The surface covered by this binder is made mostly of loops, with a little strand between them. It offers a patch of aromatic and aliphatic side chains, along with several acidic residues and histidines. It belongs to intraflagellar transport protein 25 homolog from birds (Neognathae), and the sequence shown may be just one domain of that protein.

Target sequence: MKAADWCLSSAGAALVLATSSDEQHPAENVADGSSETFWTTTGMFPQEFIIGFPKCVKISKVAIQCYLVRTLRIERSVSKDPVGFEQCIEKDLQHTEGQLQMEEFPLPDFQATYLRFIIKSAFDHFVSVHRVMAEGTAEDT

The starting design is a helical minibinder of 67 residues: GKESEALLEEIASLIESNEVKATKSIRRELMKIIDNSKSIEEARERAEDMAYHLVKWIRALKKIFGQ

All structures and binding changes described here are computational predictions, not experimental observations. The binder's third helix lies across target residues Phe38, Tyr67, Leu100 and Phe126, while the start of its second helix and the preceding loop meet the target loop from Ser21 to Gln24. Each mutant is made from and compared with the reference, meaning the best design so far. Edits always refer to the binder.

What does p.Thr23Ser do? In the binder's loop, Thr23 hydrogen-bonds to target Asp22 and rests against Asp22, Glu23 and Gln24. The predicted effect is neutral, and the starting design remains the reference. Serine gives up some packing but keeps the hydrogen bond, which suggests that threonine's methyl group adds little.

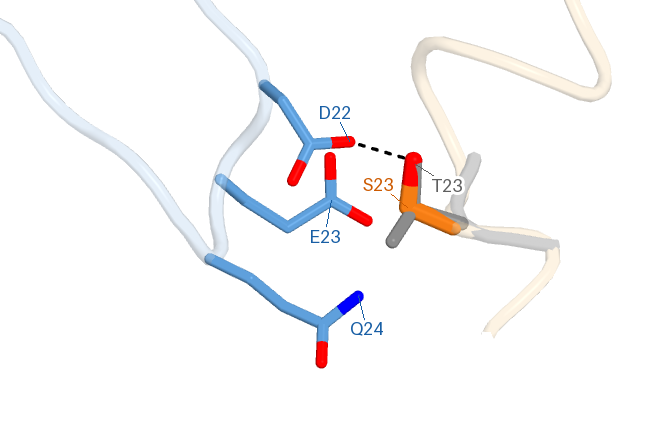
The p.Thr23Ser edit, with the old side chain gray, the new one orange, and target Asp22, Glu23 and Gln24 blue. Dashes in these pictures mark polar contacts in a single prediction; the text goes by what most predictions agree on, which may be fewer bonds.

How does the third helix take p.His53Ile/p.Trp57Thr? Binder His53 hydrogen-bonds to target Asp124 and touches His125, while Trp57 spreads over target Phe38, Thr40, Tyr67, Leu68, Phe126 and Ser128. This mutant is a far poorer predicted binder. It cannot be placed reliably on the target, so its contacts are unknown. Losing either ring could be responsible, and both replacements are beta-branched, a shape helices often accommodate less well.

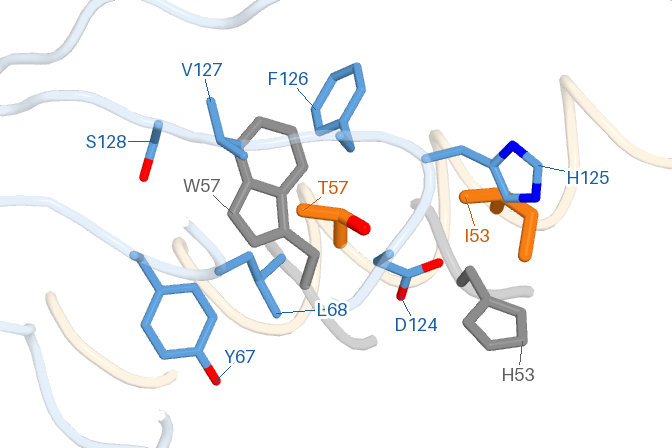
The p.His53Ile/p.Trp57Thr edits near target Tyr67, Leu68, Asp124, His125 and Phe126.

What about p.Phe65Gln, near the end of that helix? Binder Phe65 lies against target Ser35, Glu36, Leu100 and His130. The edit is disfavored by the calculation. No dependable bound structure emerges, but a polar amide is plausibly a poor substitute for a nonpolar ring here.

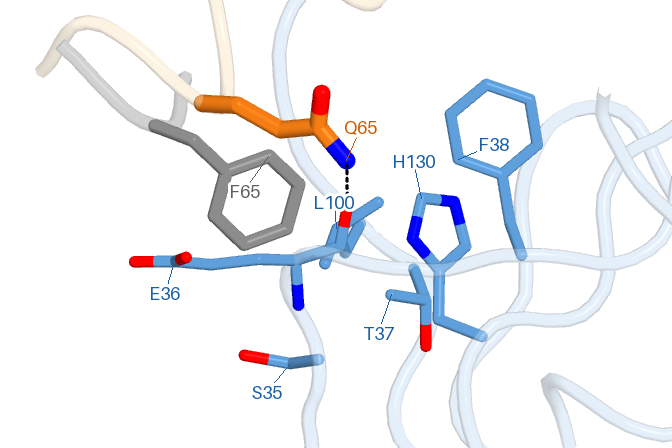
The p.Phe65Gln edit beside target Ser35, Glu36, Phe38, Leu100 and His130.

How does p.Thr23His/p.Trp57Ala fare? It changes both the binder's hydroxyl partner for target Asp22 and its large ring on the aromatic patch. The modelled interaction gets weaker, and the binding geometry is uncertain. Alanine would leave much of tryptophan's space empty, though the loop histidine may share the blame.

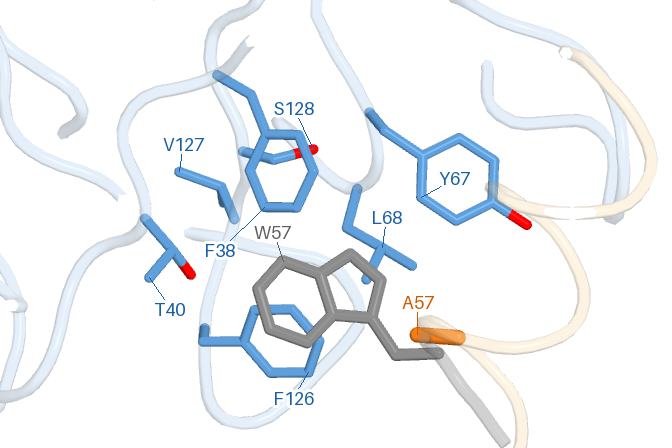
The p.Trp57Ala edit among target Phe38, Thr40, Tyr67, Leu68 and Phe126.

What follows from p.Ile26Val/p.His53Leu? Ile26, in the binder's second helix, only grazes target Asp22, whereas His53 engages target Asp124 and His125. The predicted effect is strongly negative, again with no trustworthy placement. Both severe losses so far replace His53, hinting that its polar ring matters, although neither mutant changes it alone.

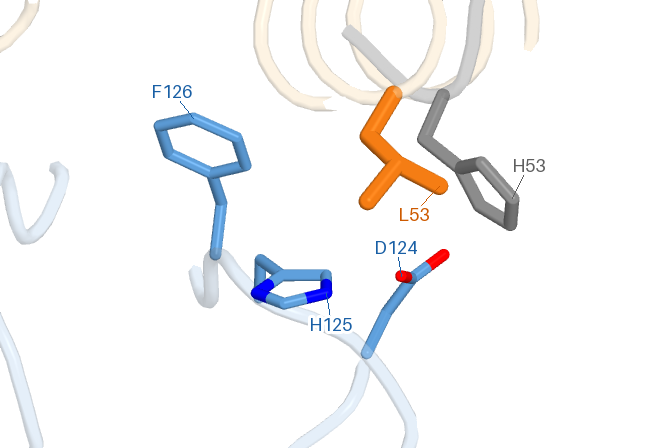
The p.His53Leu edit next to target Asp124, His125 and Phe126.

What happens with p.Ile58Met/p.Phe65Leu? In the third helix, Ile58 hardly reaches target Phe38, and Phe65 covers the area around target Leu100 and His130. The pair is favored by the calculation and becomes the reference. Leu65 settles against target Glu36, Phe38 and His130, while Met58 just brushes target His25 and Phe38. Elsewhere, binder Trp57 trades target Phe38 for Val127, and binder Lys56 loses a salt bridge to target Glu97. A smaller nonpolar residue at 65 may seat the helix better, but the credit cannot be divided between the edits.

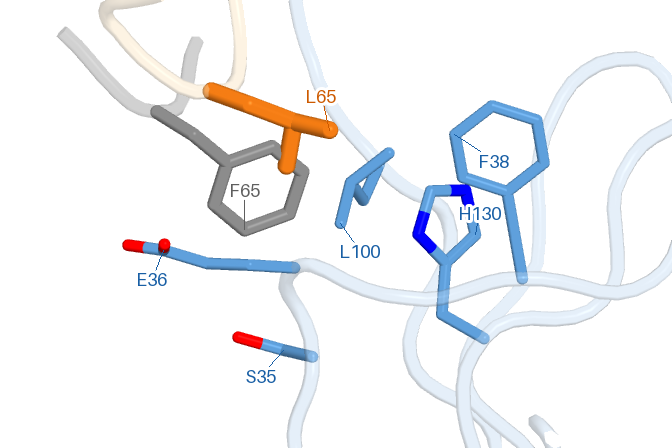
The p.Phe65Leu edit with target Ser35, Glu36, Phe38, Leu100 and His130.

Where does p.Ser25Asp/p.Leu61Met lead? Ser25, early in the second helix, hydrogen-bonds to target Glu23 and the backbone of Ser21. Leu61, in the third, leans on target Phe38 and Tyr67. The result is a poorer predicted binder. Met61 keeps those partners and adds target His130, but Asp25 brings a negative charge close to target Asp22 and Glu23 and loses the bond to Ser21. Repulsion is the likeliest explanation, although methionine could also contribute.

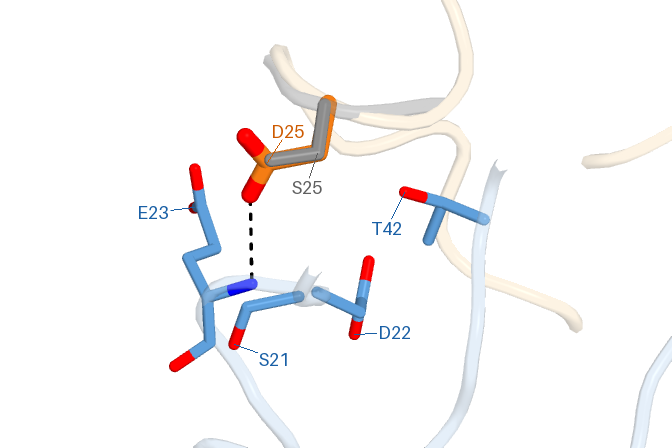
The p.Ser25Asp edit near target Ser21, Asp22, Glu23 and Thr42.

What is the effect of p.Lys21Thr/p.Ile26Tyr? The binder's loop residue Lys21 touches target Gln24, and Ile26 sits almost out of reach of target Asp22, Thr42 and Phe126. The modelled interaction gets stronger, and both edits are carried forward. Thr21 still meets Gln24, Tyr26 makes real contact with the residues isoleucine only skimmed, and the backbone of binder Lys24 bonds to target Glu23. Filling that gap looks helpful, but this pair cannot show which edit matters.

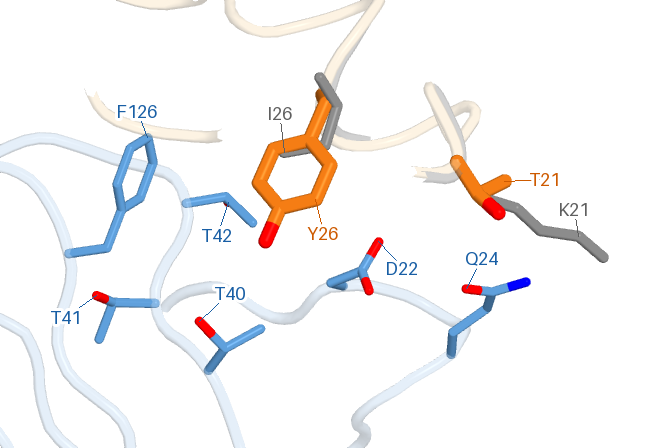
The p.Lys21Thr/p.Ile26Tyr edits alongside target Asp22, Gln24, Thr42 and Phe126.

How does p.Trp57Phe compare? In the reference, binder Trp57 contacts target Thr40, Tyr67, Leu68, Phe126, Val127 and Ser128. The predicted effect is strongly positive, making this mutant the reference. Phenylalanine keeps all those partners, binder Ala60 now reaches target Tyr67, and binder Thr21 and Thr23 gain hydrogen bonds to target Gln24 and Glu23, respectively, although the Lys24 backbone bond is lost. The smaller ring probably fills the site while letting the helix sit more snugly.

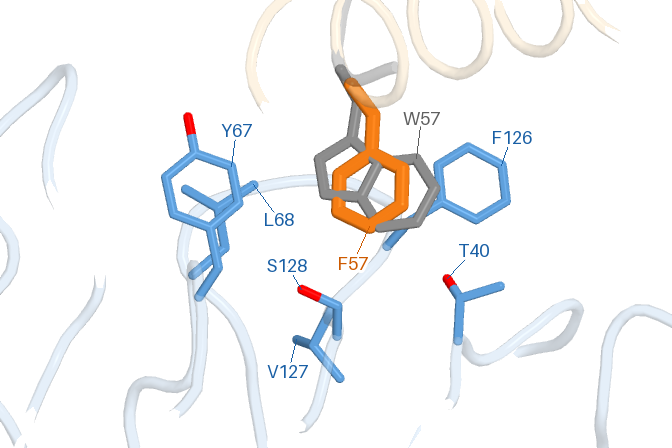
The p.Trp57Phe edit amid target Thr40, Tyr67, Leu68, Phe126, Val127 and Ser128.

What comes of p.Thr23Ser/p.Met50Tyr? Binder Thr23 now bonds to target Asp22 and Glu23, and Met50, in the third helix, rests on target Phe126. Predicted binding is about the same, so the reference stands. Ser23 preserves the loop bonds, and Tyr50 adds one to the backbone of target Thr42 while staying on Phe126. However, binder Tyr26 loses Phe126 and Thr21 loses its bond to target Gln24, so gains and losses may cancel.

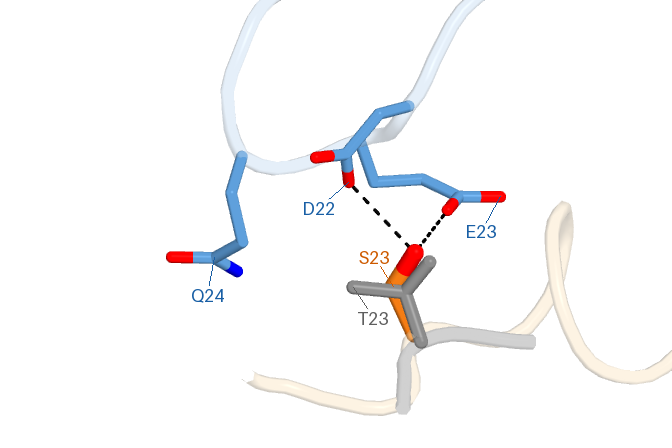
The p.Thr23Ser edit facing target Asp22, Glu23 and Gln24.

And p.Thr21Gln/p.Phe57Trp? Binder Thr21 hydrogen-bonds to target Gln24, and Phe57 occupies the site lined by target Tyr67, Leu68 and Phe126. This mutant is heavily disfavored by the calculation. Both new residues keep their predecessors' partners, but binder Ala60 parts from target Tyr67. Given the earlier single edit at 57, tryptophan's bulk is the probable cause. Binder His53 gains a hydrogen bond to target Asp124, which does not make up the loss.

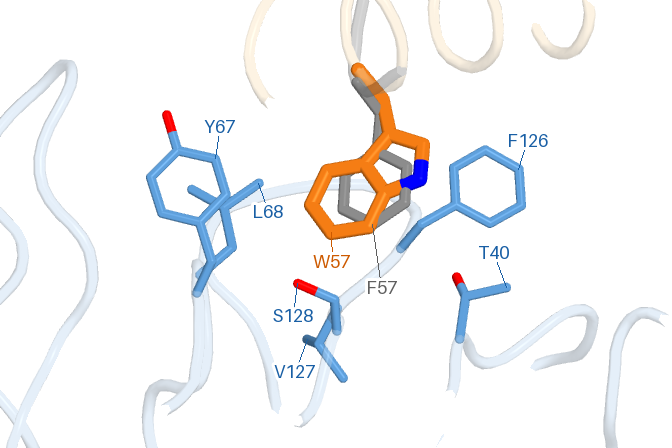
The p.Phe57Trp edit surrounded by target Thr40, Tyr67, Leu68 and Phe126.

What does p.Leu65Tyr bring? Binder Leu65 sits against target Glu36, Phe38 and His130. The modelled interaction gets weaker. Tyrosine forms hydrogen bonds to target His130 and the backbone of Ser35, yet gives up Phe38. Nonpolar packing seems worth more here than new polar bonds, which must compete with water, and the earlier glutamine result fits that reading.

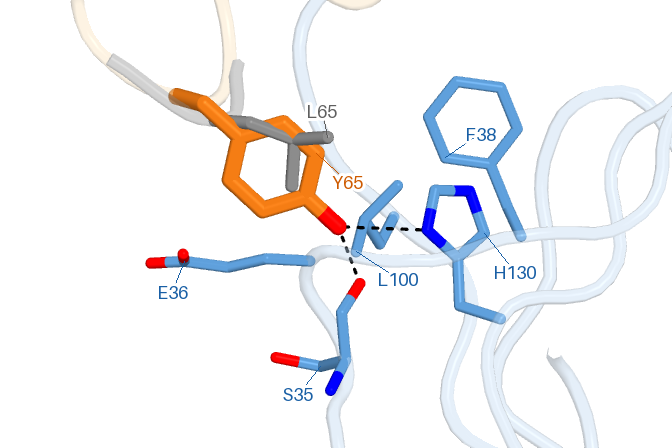
The p.Leu65Tyr edit against target Ser35, Glu36, Phe38 and His130.

How does the interface respond to p.Leu61Arg/p.Ile64Asp? Binder Leu61 covers target Phe38 and Tyr67, and Ile64, a helical turn along, contacts target Tyr67, Gly98, Gln99 and Leu100. The predicted effect is large and negative. Arg61 still lies on both rings, but Asp64 retains only Gly98. Lost packing and the cost of placing charges on a largely nonpolar surface probably both count.

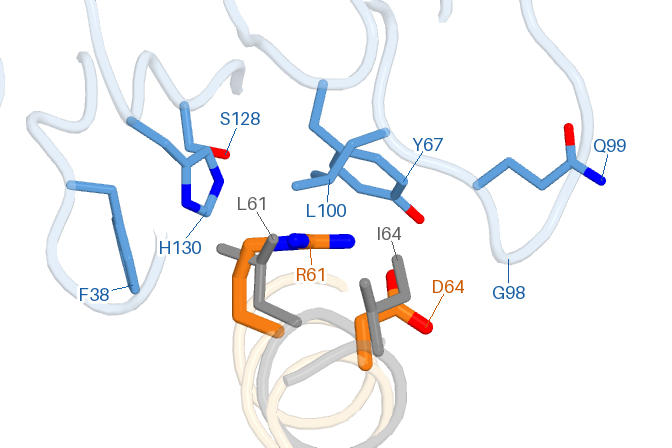
The p.Leu61Arg/p.Ile64Asp edits near target Phe38, Tyr67, Gly98, Gln99 and Leu100.

What about p.Ile64Met alone? It replaces the same binder isoleucine, between target Tyr67 and the loop from Gly98 to Leu100. The calculation shows no clear preference, and the reference is unchanged. Methionine reaches the same target residues, suggesting that nonpolar bulk matters more here than exact shape.

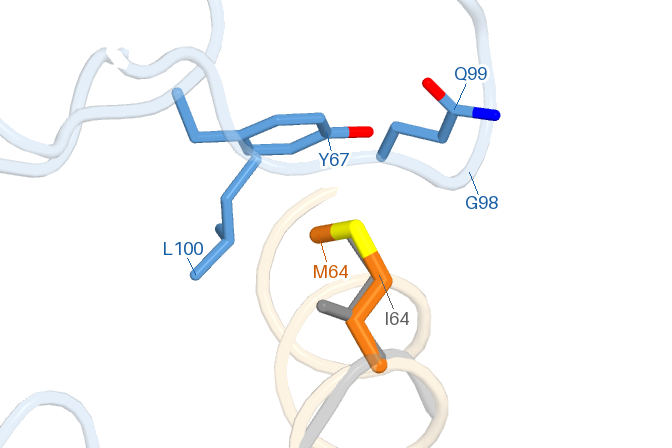
The p.Ile64Met edit beside target Tyr67, Gly98, Gln99 and Leu100.

How does p.Ala6Glu/p.Met50Tyr turn out? Ala6, in the binder's first helix, has no lasting contact with the target, while Met50 touches target Phe126. The predicted effect is neutral, and neither edit is kept. Glu6 also stays off the target. Tyr50 again bonds to the backbone of target Thr42 as binder Tyr26 loses Phe126, so the tyrosines may be competing for the same surface.

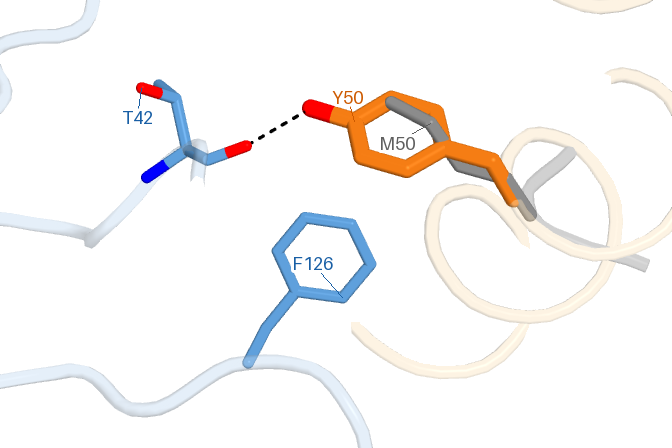
The p.Met50Tyr edit with target Thr42 and Phe126.

What results from p.Leu54Tyr/p.Met58Thr? Along the third helix, Leu54 meets target Phe126 and Met58 now rests on target His25. This mutant is a poorer predicted binder. Tyr54 holds on to Phe126, but Thr58 makes no stable contact, and the binder's loop rearranges its hydrogen bonds. Crowding at 54, lost reach at 58, or both could explain the drop.

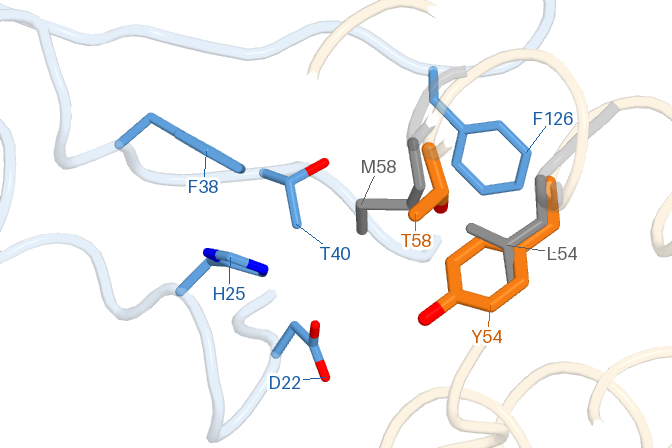
The p.Leu54Tyr/p.Met58Thr edits among target Asp22, His25, Phe38 and Phe126.

What happens when p.Tyr26Ile restores the starting residue? Binder Tyr26 lies against target Asp22, Thr42 and Phe126. The modelled interaction is essentially unchanged, and the reference keeps tyrosine. Isoleucine only skims Asp22 and Thr42, while binder Met58 picks up target Phe38. Tyrosine's packing thus appears dispensable in this setting. The earlier paired gain may owe something to Thr21, or tyrosine may have mattered more before Phe57 arrived, and the contacts do not settle which.

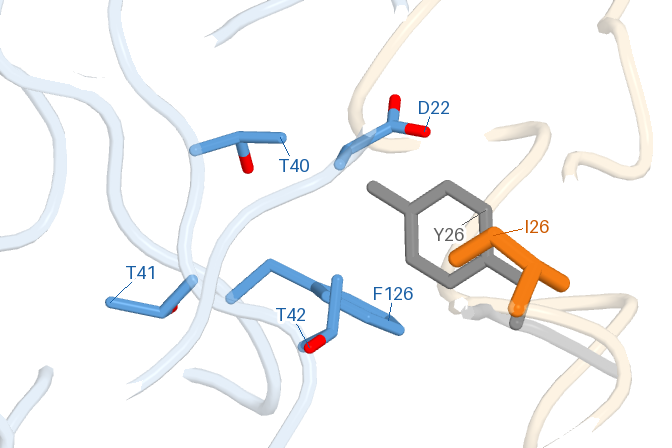
The p.Tyr26Ile edit near target Asp22, Thr42 and Phe126.

The best design overall is p.Lys21Thr/p.Ile26Tyr/p.Trp57Phe/p.Ile58Met/p.Phe65Leu, a far better predicted binder than the start, with a confidently modelled interface.

Its sequence: GKESEALLEEIASLIESNEVTATKSYRRELMKIIDNSKSIEEARERAEDMAYHLVKFMRALKKILGQ

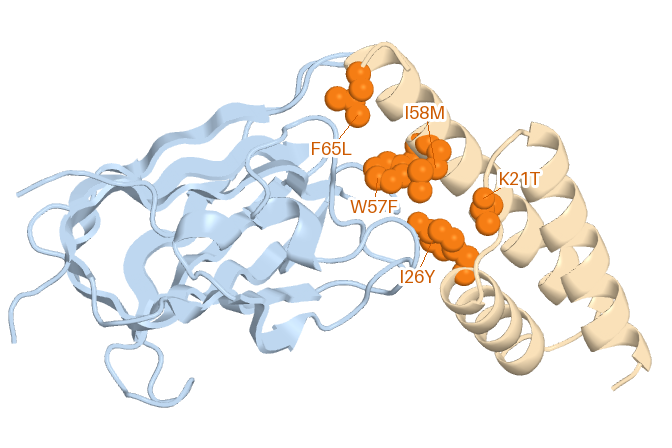
The whole final complex, with the target pale blue, the binder pale orange, and side chains that differ from the start as orange spheres.

Against this target, the predictions favor a helix with a well-fitted nonpolar face. The clearest preference is at binder position 57, where phenylalanine far outranks tryptophan against target Tyr67, Leu68 and Phe126, and mutants carrying alanine or threonine fall behind. Around it, the favored design has Leu54, Met58, Leu61 and Leu65, with isoleucine or methionine serving at 64. Glutamine and tyrosine are disfavored at 65, as is the charged pair at 61 and 64. His53, beside target Asp124 and His125, looks worth keeping, though that evidence comes from paired edits.

At the target's acidic loop, the predictions favor small, uncharged hydrogen-bonding side chains on the binder: Thr21, threonine or serine at 23, and Ser25, with no negative charge placed next to target Asp22 and Glu23. Binder positions 26 and 50 are more forgiving, each accepting tyrosine or its starting nonpolar residue. Throughout, an extra hydrogen bond brings little predicted benefit when it comes at the expense of packing on the target's aromatic rings.